Scientist: The target is the head-tail connector protein: MEKVFWTPKQLRIQARLEPDDDSLDDQLSLYARAAVRSVEHGTKRVLYPPDQPLPDDAPANALQANEDIQLAILMMVAHWFDNPGAVNIGNITSEIPLGYRHLTDPHRWYSV

The starting nanobody, numbered sequentially along its chain, is: EVQLVESGGGLVQAGDSLRLSCTASGRTLSNYAIAWFRQAPGKEREFVSVIVPSSGVTDYADSVRGRFSISADSAKNTVYLQMNSLKPEDTAVYYCAVRVKSDTVILLDPEEYDHWGQGTQVTVSS

This is the structural model for those sequences.
């Protein structure tokens, strides 16, 4: 089962679309998937939805997405939505939005 | 109604490449997720890749990331799956599907897709 972090309506609101404008939901959902992957890479964590218990086989670096992580994901979605010409989703080379590291750095997984 | 037709399957050797096509008719699909799934004998359908043609945004299953590339040609209403470095494990019937109802953010589950092609067989011999 695919992990679910957001509703379509939450993504629309973050992108400053009308809450009932579903015309770009699939695009926004793919941005959200890319944002989750980007946060996992930057934190060295495996993210899990906030409202579900971790599975018994969750890795040691599992992290349930708290409000900071959820906001960081939404910031990335909004950034890519506003800057589609500067974003190469297949290559994660886009600029990191202001405040992103403030939200994600406290949750980084550090190995020795 | 949307009709999807896959083509490009065949028998190839490990290490070879194939290009699959999925042509849609009946409706322009530029804002909808169009995905490839595959089903090996005795297995459930599994996600391979997805694109939203209007934005060019894509995603891939981990098992194919770096080897497969999905693209769209909006003028031809066609989505392509370029499959490189094929392995025997890639042997399956490949299906394209489109999701026109967007009441969830779930894109990797076959049950979220409304319209399906008939499939094209890809066989990779060792």
């Amino acid at each position: 089962m695919e992990k679910v972090f957001w509703t379509p309506k939450q993504l629309r609101i973050q992108a400053r679309l009308e809450p009932d404008d579903d015309s770009l939901d699939d695009q926004l959902s793919l941005y959200a998937r890319a944002a989750v992957r980007s946060v996992e890479h930057g934190t060295k964590r495996v993210l899990y939805p906030p409202d579900q218990p971790l599975p018994d086989d969750a890795p040691a670096n599992a992290l349930q997405a708290n409000e900071d992580i959820q906001l960081a994901i939404l910031m990335m979605v909004a950034h890519w939505f506003d800057n589609p010409g500067a974003v190469n989703i297949g290559n994660i080379t886009s600029e990191i939005p202001l405040g992103y590291r403030h939200l994600t750095d406290p949750h980084r997984w550090y190995s020795v | 109604e949307v009709q999807l037709v896959e083509s490009g399957g065949g028998l190839v050797q490990a290490g070879d490449s194939l290009r699959l096509s999925c042509t849609a008719s009946g409706r322009t699909l530029s804002n909808y997720a169009i995905a490839w799934f595959r089903q090996a004998p005795g297995k459930e359908r599994e996600f391979v890749s997805v694109i939203v043609p209007s934005s060019g945004v894509t995603d891939y299953a981990d098992s194919v990331r770096g080897r497969f590339s999905i693209s769209a040609d909006s003028a031809k209403n066609t989505v392509y799956l370029q499959m490189n470095s094929l392995k025997p494990e890639d042997t399956a019937v490949y299906y394209c599907a489109v999701r026109v109802k967007s009441d969830t953010v779930i894109l990797l589950d076959p049950e979220e897709y409304d319209h399906w092609g008939q499939g094209t067989q890809v066989t990779v011999s060792s």

Colleague: All structures and binding effects here are computed by a model, not measured.

Scientist: What does A33H/S102R/D103Y do to the nanobody?

Colleague: It is expected to hurt badly. Originally, A33 in CDR1 hydrogen-bonds through its backbone to target D26, while in CDR3, S102 hydrogen-bonds to target D25 and D103 grazes target P8. The variant has no reliable predicted placement, so the three larger side chains can't be judged separately.

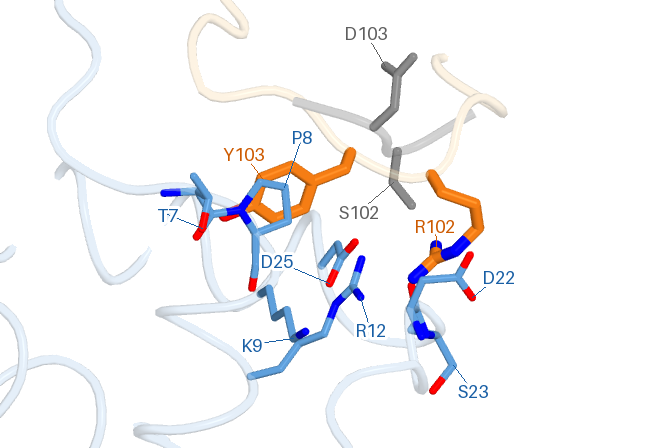
S102R/D103Y overlaid on the earlier pose near target P8, R12 and D25, with old side chains gray, new ones orange and target residues blue. These views use one predicted model apiece and draw its polar contacts as dashes; a bond that most other predictions lack is treated as absent in the text.

Scientist: And T58S, in CDR2?

Colleague: Binding is far less likely, by the model, which finds no convincing pose. T58 only brushes target L30 and I89, and serine merely lacks a methyl group, so the contacts don't explain this.

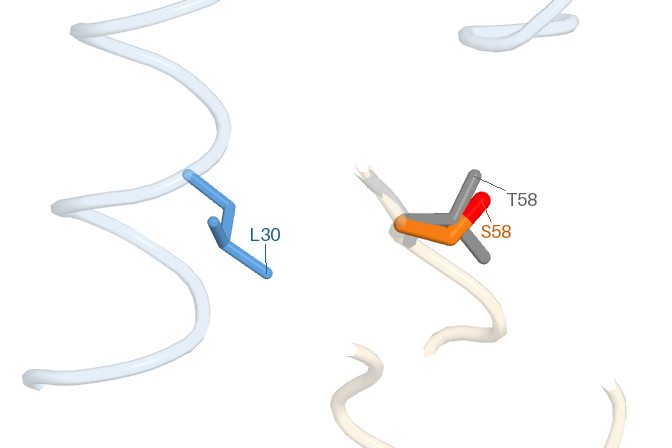
T58S overlaid on the earlier pose near target L30.

Scientist: What about A33R alone?

Colleague: It is expected to hurt greatly. Alanine rests against target D26, whose negative charge could suit arginine, but no dependable complex emerges. Perhaps these surroundings don't accommodate the long side chain.

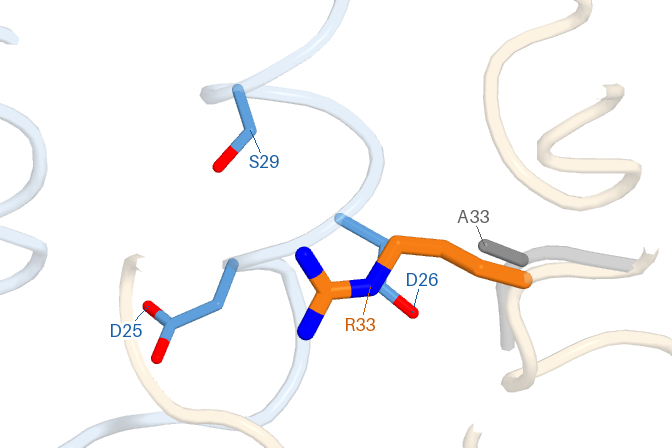
A33R overlaid on the earlier pose near target D25, D26 and S29.

Scientist: Next is R99L, in CDR3.

Colleague: That variant is much less likely to bind, by the model. R99 forms a salt bridge with target D26, which uncharged leucine cannot do. Losing it may be why the pose becomes uncertain.

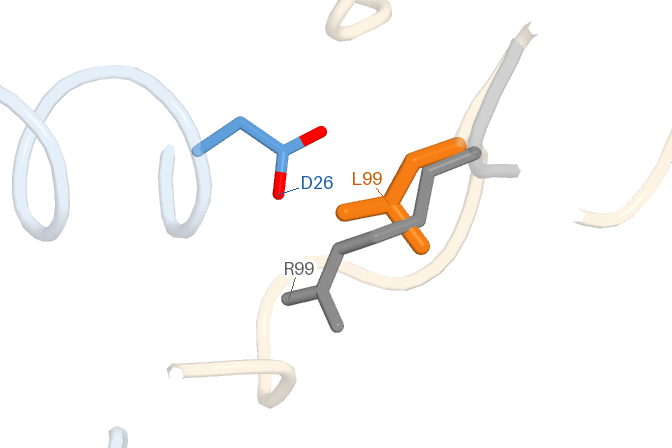
R99L overlaid on the earlier pose beside target D26.

Scientist: How does D59N/I106L/L108S fare?

Colleague: It is expected to hurt severely. D59 in CDR2 forms salt bridges with target R33 and R37, and asparagine lacks the necessary charge. In CDR3, I106 lies against target E2 and V4, and L108 against target E2 and R33. With no clear new pose, any of the mutations could be responsible.

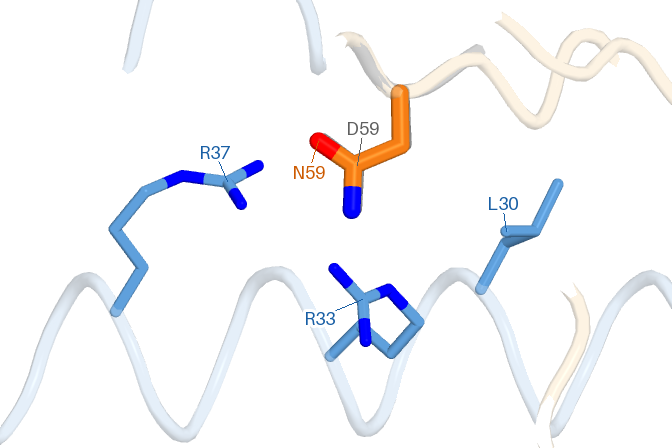
D59N overlaid on the earlier pose near target L30, R33 and R37.

Scientist: And R99Y?

Colleague: Again, binding is far less likely, by the model, and the placement is unresolved. Tyrosine can donate a hydrogen bond but has no positive charge. Together with leucine, this suggests that target D26 favors a charged partner here.

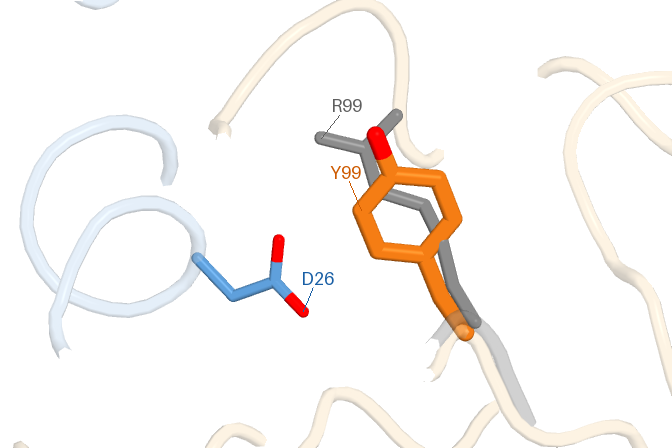
R99Y overlaid on the earlier pose beside target D26.

Scientist: What happens with N31G/T58V/S102D?

Colleague: The combination is expected to hurt heavily, leaving no trustworthy pose. N31 in CDR1 skims target S23, L24 and D26, and T58 is also peripheral. S102D puts an acid where serine bonded to target D25, so repulsion is plausible, though not isolated.

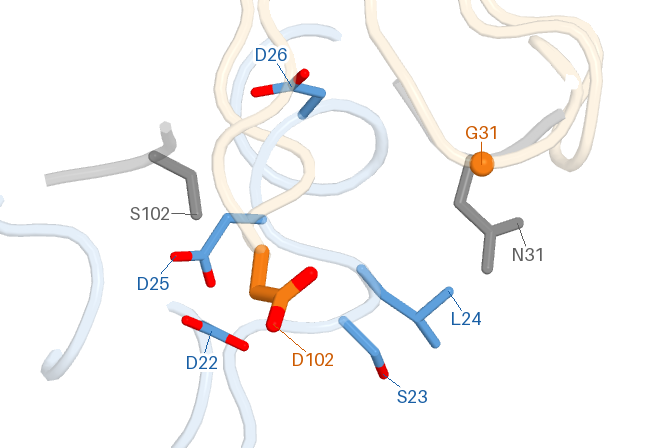
S102D and N31G overlaid on the earlier pose along target D22 to D26.

Scientist: And N31H/S55Y/I106H?

Colleague: It is much less likely to bind, by the model. Rings replace the lightly touching N31, CDR2's S55 against target Q27, and I106 against target E2 and V4. Crowding is possible, but the prediction is too unsettled to locate it.

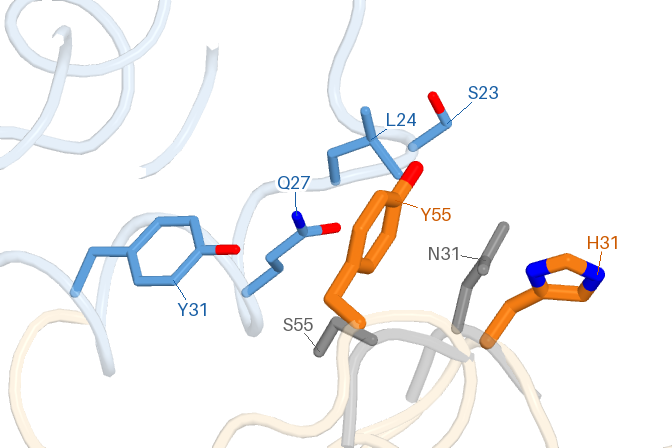
S55Y and N31H overlaid on the earlier pose near target S23, L24, Q27 and Y31.

Scientist: What about T58S/S102G/I106V?

Colleague: This is expected to help, and it becomes the running best. S58 keeps its faint contacts, G102 gives up the hydrogen bond to target D25, and V106 touches target E2 and V4 more lightly. Meanwhile, binder D103 gains a backbone hydrogen bond to target D25, and binder V105 gains contact with target V4. Glycine's flexibility may let CDR3 resettle, though no mutation earns individual credit. T58S, damaging alone, is tolerated in this company.

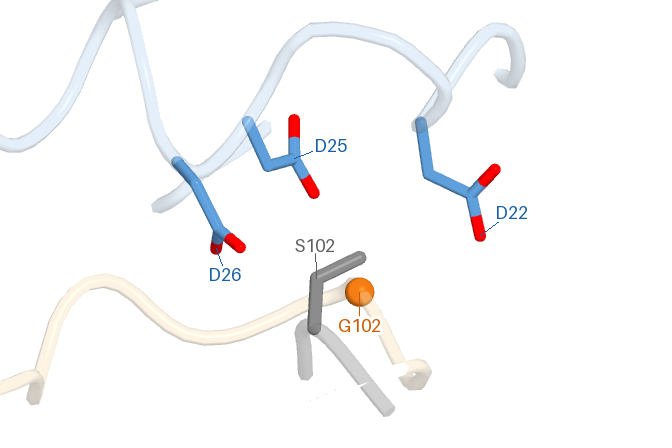
S102G near target D22, D25 and D26.

Scientist: Building on that, V52K/R99K/L108H?

Colleague: It is expected to hurt greatly, with no firm placement. V52 in CDR2 sits against target D26 and Q27, where lysine adds length and charge, and histidine makes position 108 more polar beside target E2 and R33. R99K preserves the positive charge, but this mixture can't show whether lysine suffices.

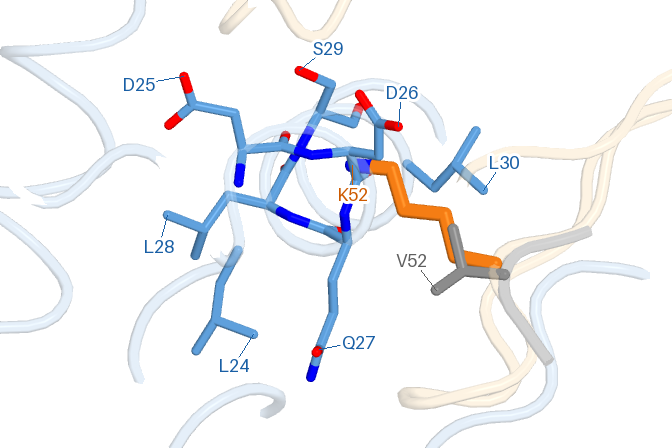
V52K overlaid on the earlier pose along target L24 to L30.

Scientist: And N31I/T104V/L108Q?

Colleague: By the model, binding is far less likely. N31 and CDR3's T104, which grazes target P8, D25 and S29, lose their polar groups, while glutamine replaces leucine's hydrophobic surface against target E2 and R33. No stable pose appears to distinguish these effects.

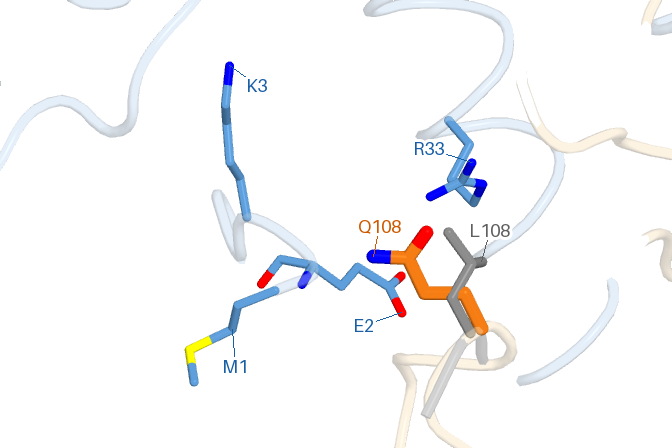
L108Q overlaid on the earlier pose near target M1, E2, K3 and R33.

Scientist: How about V52S/T104Y/D109R?

Colleague: That is expected to hurt badly, and the arrangement is uncertain. Serine offers less surface to target D26 and Q27, and tyrosine needs much more room than T104. D109 in CDR3 only brushes target E2, and any attraction from reversing its charge doesn't rescue the variant.

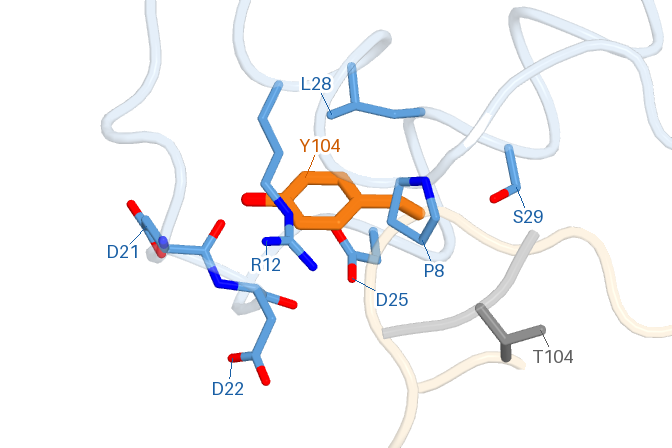
T104Y overlaid on the earlier pose near target P8, D25 and S29.

Scientist: Then D59A/D103E/L108A?

Colleague: It is far less likely to bind, by the model, and has no credible pose. Alanine can't keep D59's salt bridges to target R33 and R37, and it trims L108's contact surface. D103 now pairs with target R12 while lying near the like-charged target D25, so a longer glutamate might upset that balance.

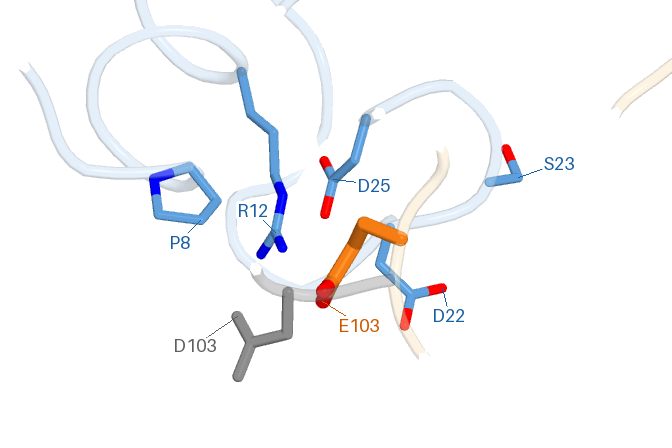
D103E overlaid on the earlier pose near target R12 and D25.

Scientist: What does N31D/G102I/L107V do?

Colleague: It is expected to hurt severely. N31D brings negative charge near target D26, and isoleucine restricts the flexible position 102 beside target D22 and D25. Valine shortens CDR3's L107, which lies against target D26, S29 and L30. Each could contribute, but the model can't place the variant reliably.

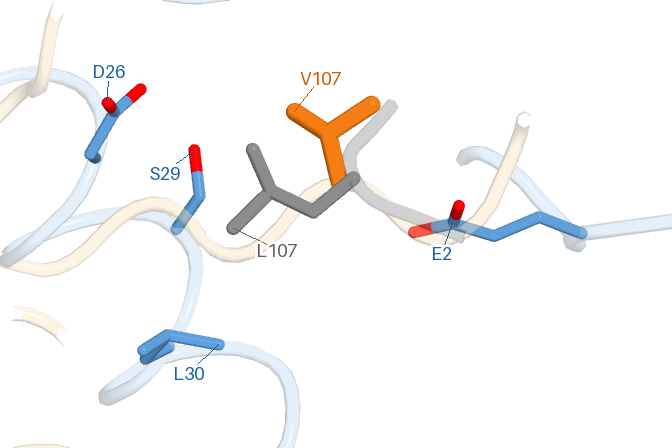
L107V overlaid on the earlier pose near target E2, D26, S29 and L30.

Scientist: And A33R on the running best?

Colleague: Binding is again much less likely, by the model. A33 still nestles against target D26, and with arginine the pose dissolves into uncertainty, despite the mutations carried forward.

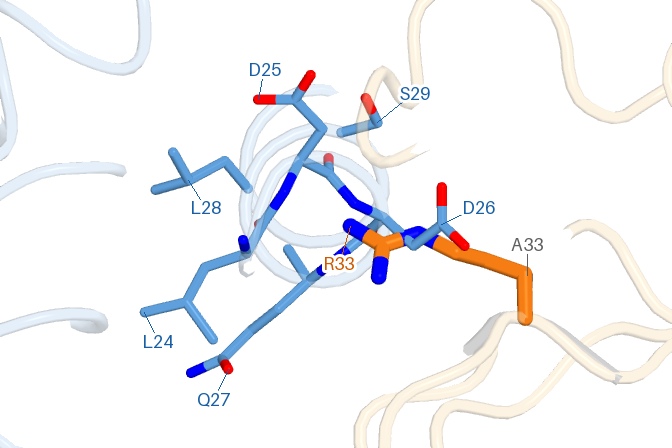
A33R overlaid on the earlier pose along target L24 to S29.

Scientist: What about L107F?

Colleague: It is expected to help and becomes the running best. Phenylalanine keeps the backbone hydrogen bond to target E2 and the contacts with target D26, S29 and L30, and it also reaches target R33. Binder L108 loses its contact with that arginine, while binder V106 settles against target E2. The broad ring probably covers this stretch of helix better than leucine.

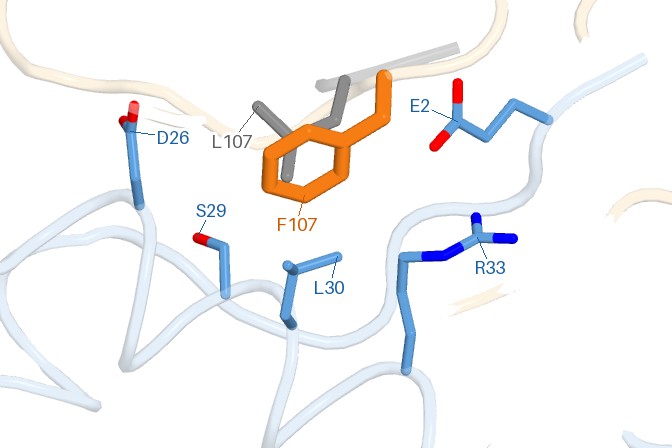
L107F among target E2, D26, S29, L30 and R33.

Scientist: Now A33R/G56S/T104S?

Colleague: This variant is more likely to bind, by the model, and takes over as the running best. Binder R33 keeps alanine's contacts with target D26 and adds a salt bridge. Position 56 in CDR2 makes no lasting target contact either way. T104 had come to hydrogen-bond with target D26 and S29, but serine only brushes them, and binder F107 loses contact with target D26. Perhaps the smaller serine makes room for arginine, though the roles of G56S and the earlier L107F aren't separated.

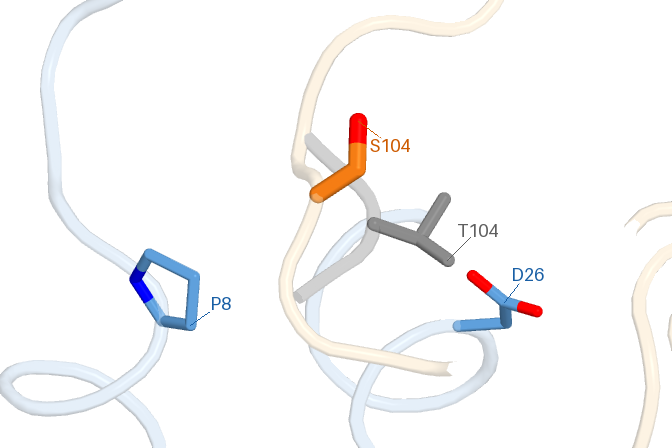
T104S near target P8 and D26.

Scientist: And G102S/V105I/D109E?

Colleague: It is expected to hurt greatly, despite added contacts. S102 hydrogen-bonds to target D22, I105 adds target S29 to valine's contacts with target V4, W6 and P8, and E109 grazes target M1 as well as E2. The contacts don't explain the drop, though losing glycine's flexibility might matter.

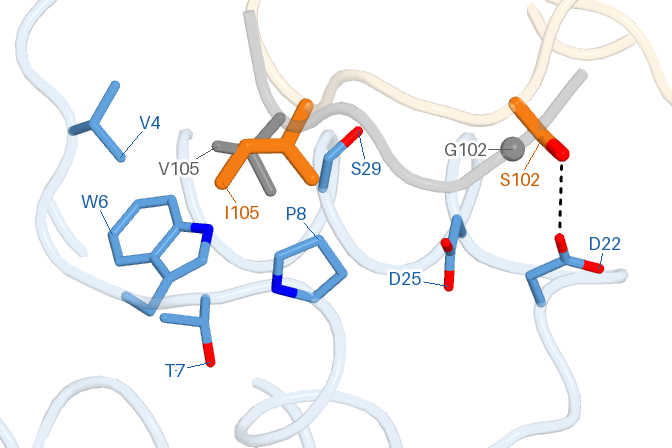
V105I and G102S near target V4, W6, P8, D22 and S29.

Scientist: What about R33A/V100S/L108F in the nanobody?

Colleague: It is less likely to bind, by the model. Alanine gives up the salt bridge to target D26, and CDR3's position 100 stays off the interface. F108 reaches target R33 and binder F107 regains target D26, but these gains may not make up for the lost charge pair.

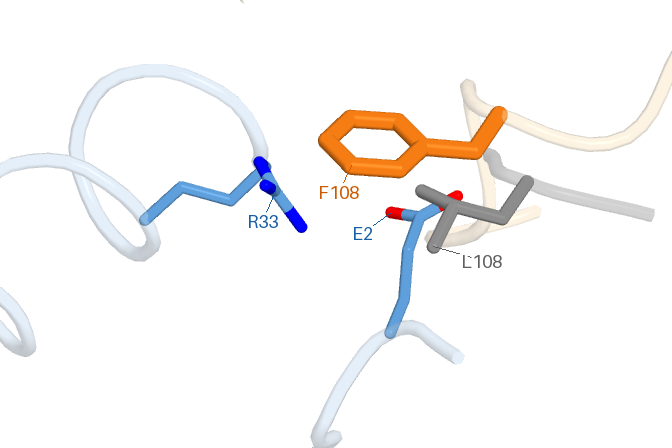
L108F beside target E2 and R33.

Scientist: Which design is best overall?

Colleague: The one carrying A33R/G56S/T58S/S102G/T104S/I106V/L107F. It is far more likely to bind than the start, by the model, although its predicted interface is only moderately confident. Its sequence is: EVQLVESGGGLVQAGDSLRLSCTASGRTLSNYRIAWFRQAPGKEREFVSVIVPSSSVSDYADSVRGRFSISADSAKNTVYLQMNSLKPEDTAVYYCAVRVKGDSVVFLDPEEYDHWGQGTQVTVSS

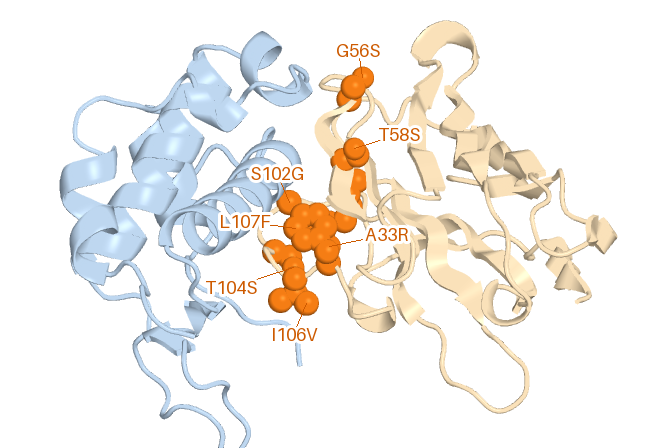
The final complex, with the target pale blue, the binder pale orange and side chains that differ from the start as orange spheres.

Scientist: So what does this target want from a binder?

Colleague: The predictions favor complementary charges around a hydrophobic patch. Target D26 suits a positive partner: binder R99 in the starting design, and arginine at binder position 33 in the final setting, alongside S56, S104 and F107. Binder D59 pairs with target R33 and R37, and binder D103 with target R12.

Binder V50, V57 and the aromatic F107 cover target L30, with binder V52 and S55 against target D26 and Q27. Binder V105 meets target V4, W6 and P8, while the backbones of binder F107 and L108 hold target E2.

The predictions favor small residues at binder 102 and 104, and disfavor removing the charge at 59 or 99 or making 108 small or polar. Apart from R99 and F107, those preferences rest on combined mutations. Avoid assuming that more contacts mean a better design, or that a mutation acts the same way with different neighbors.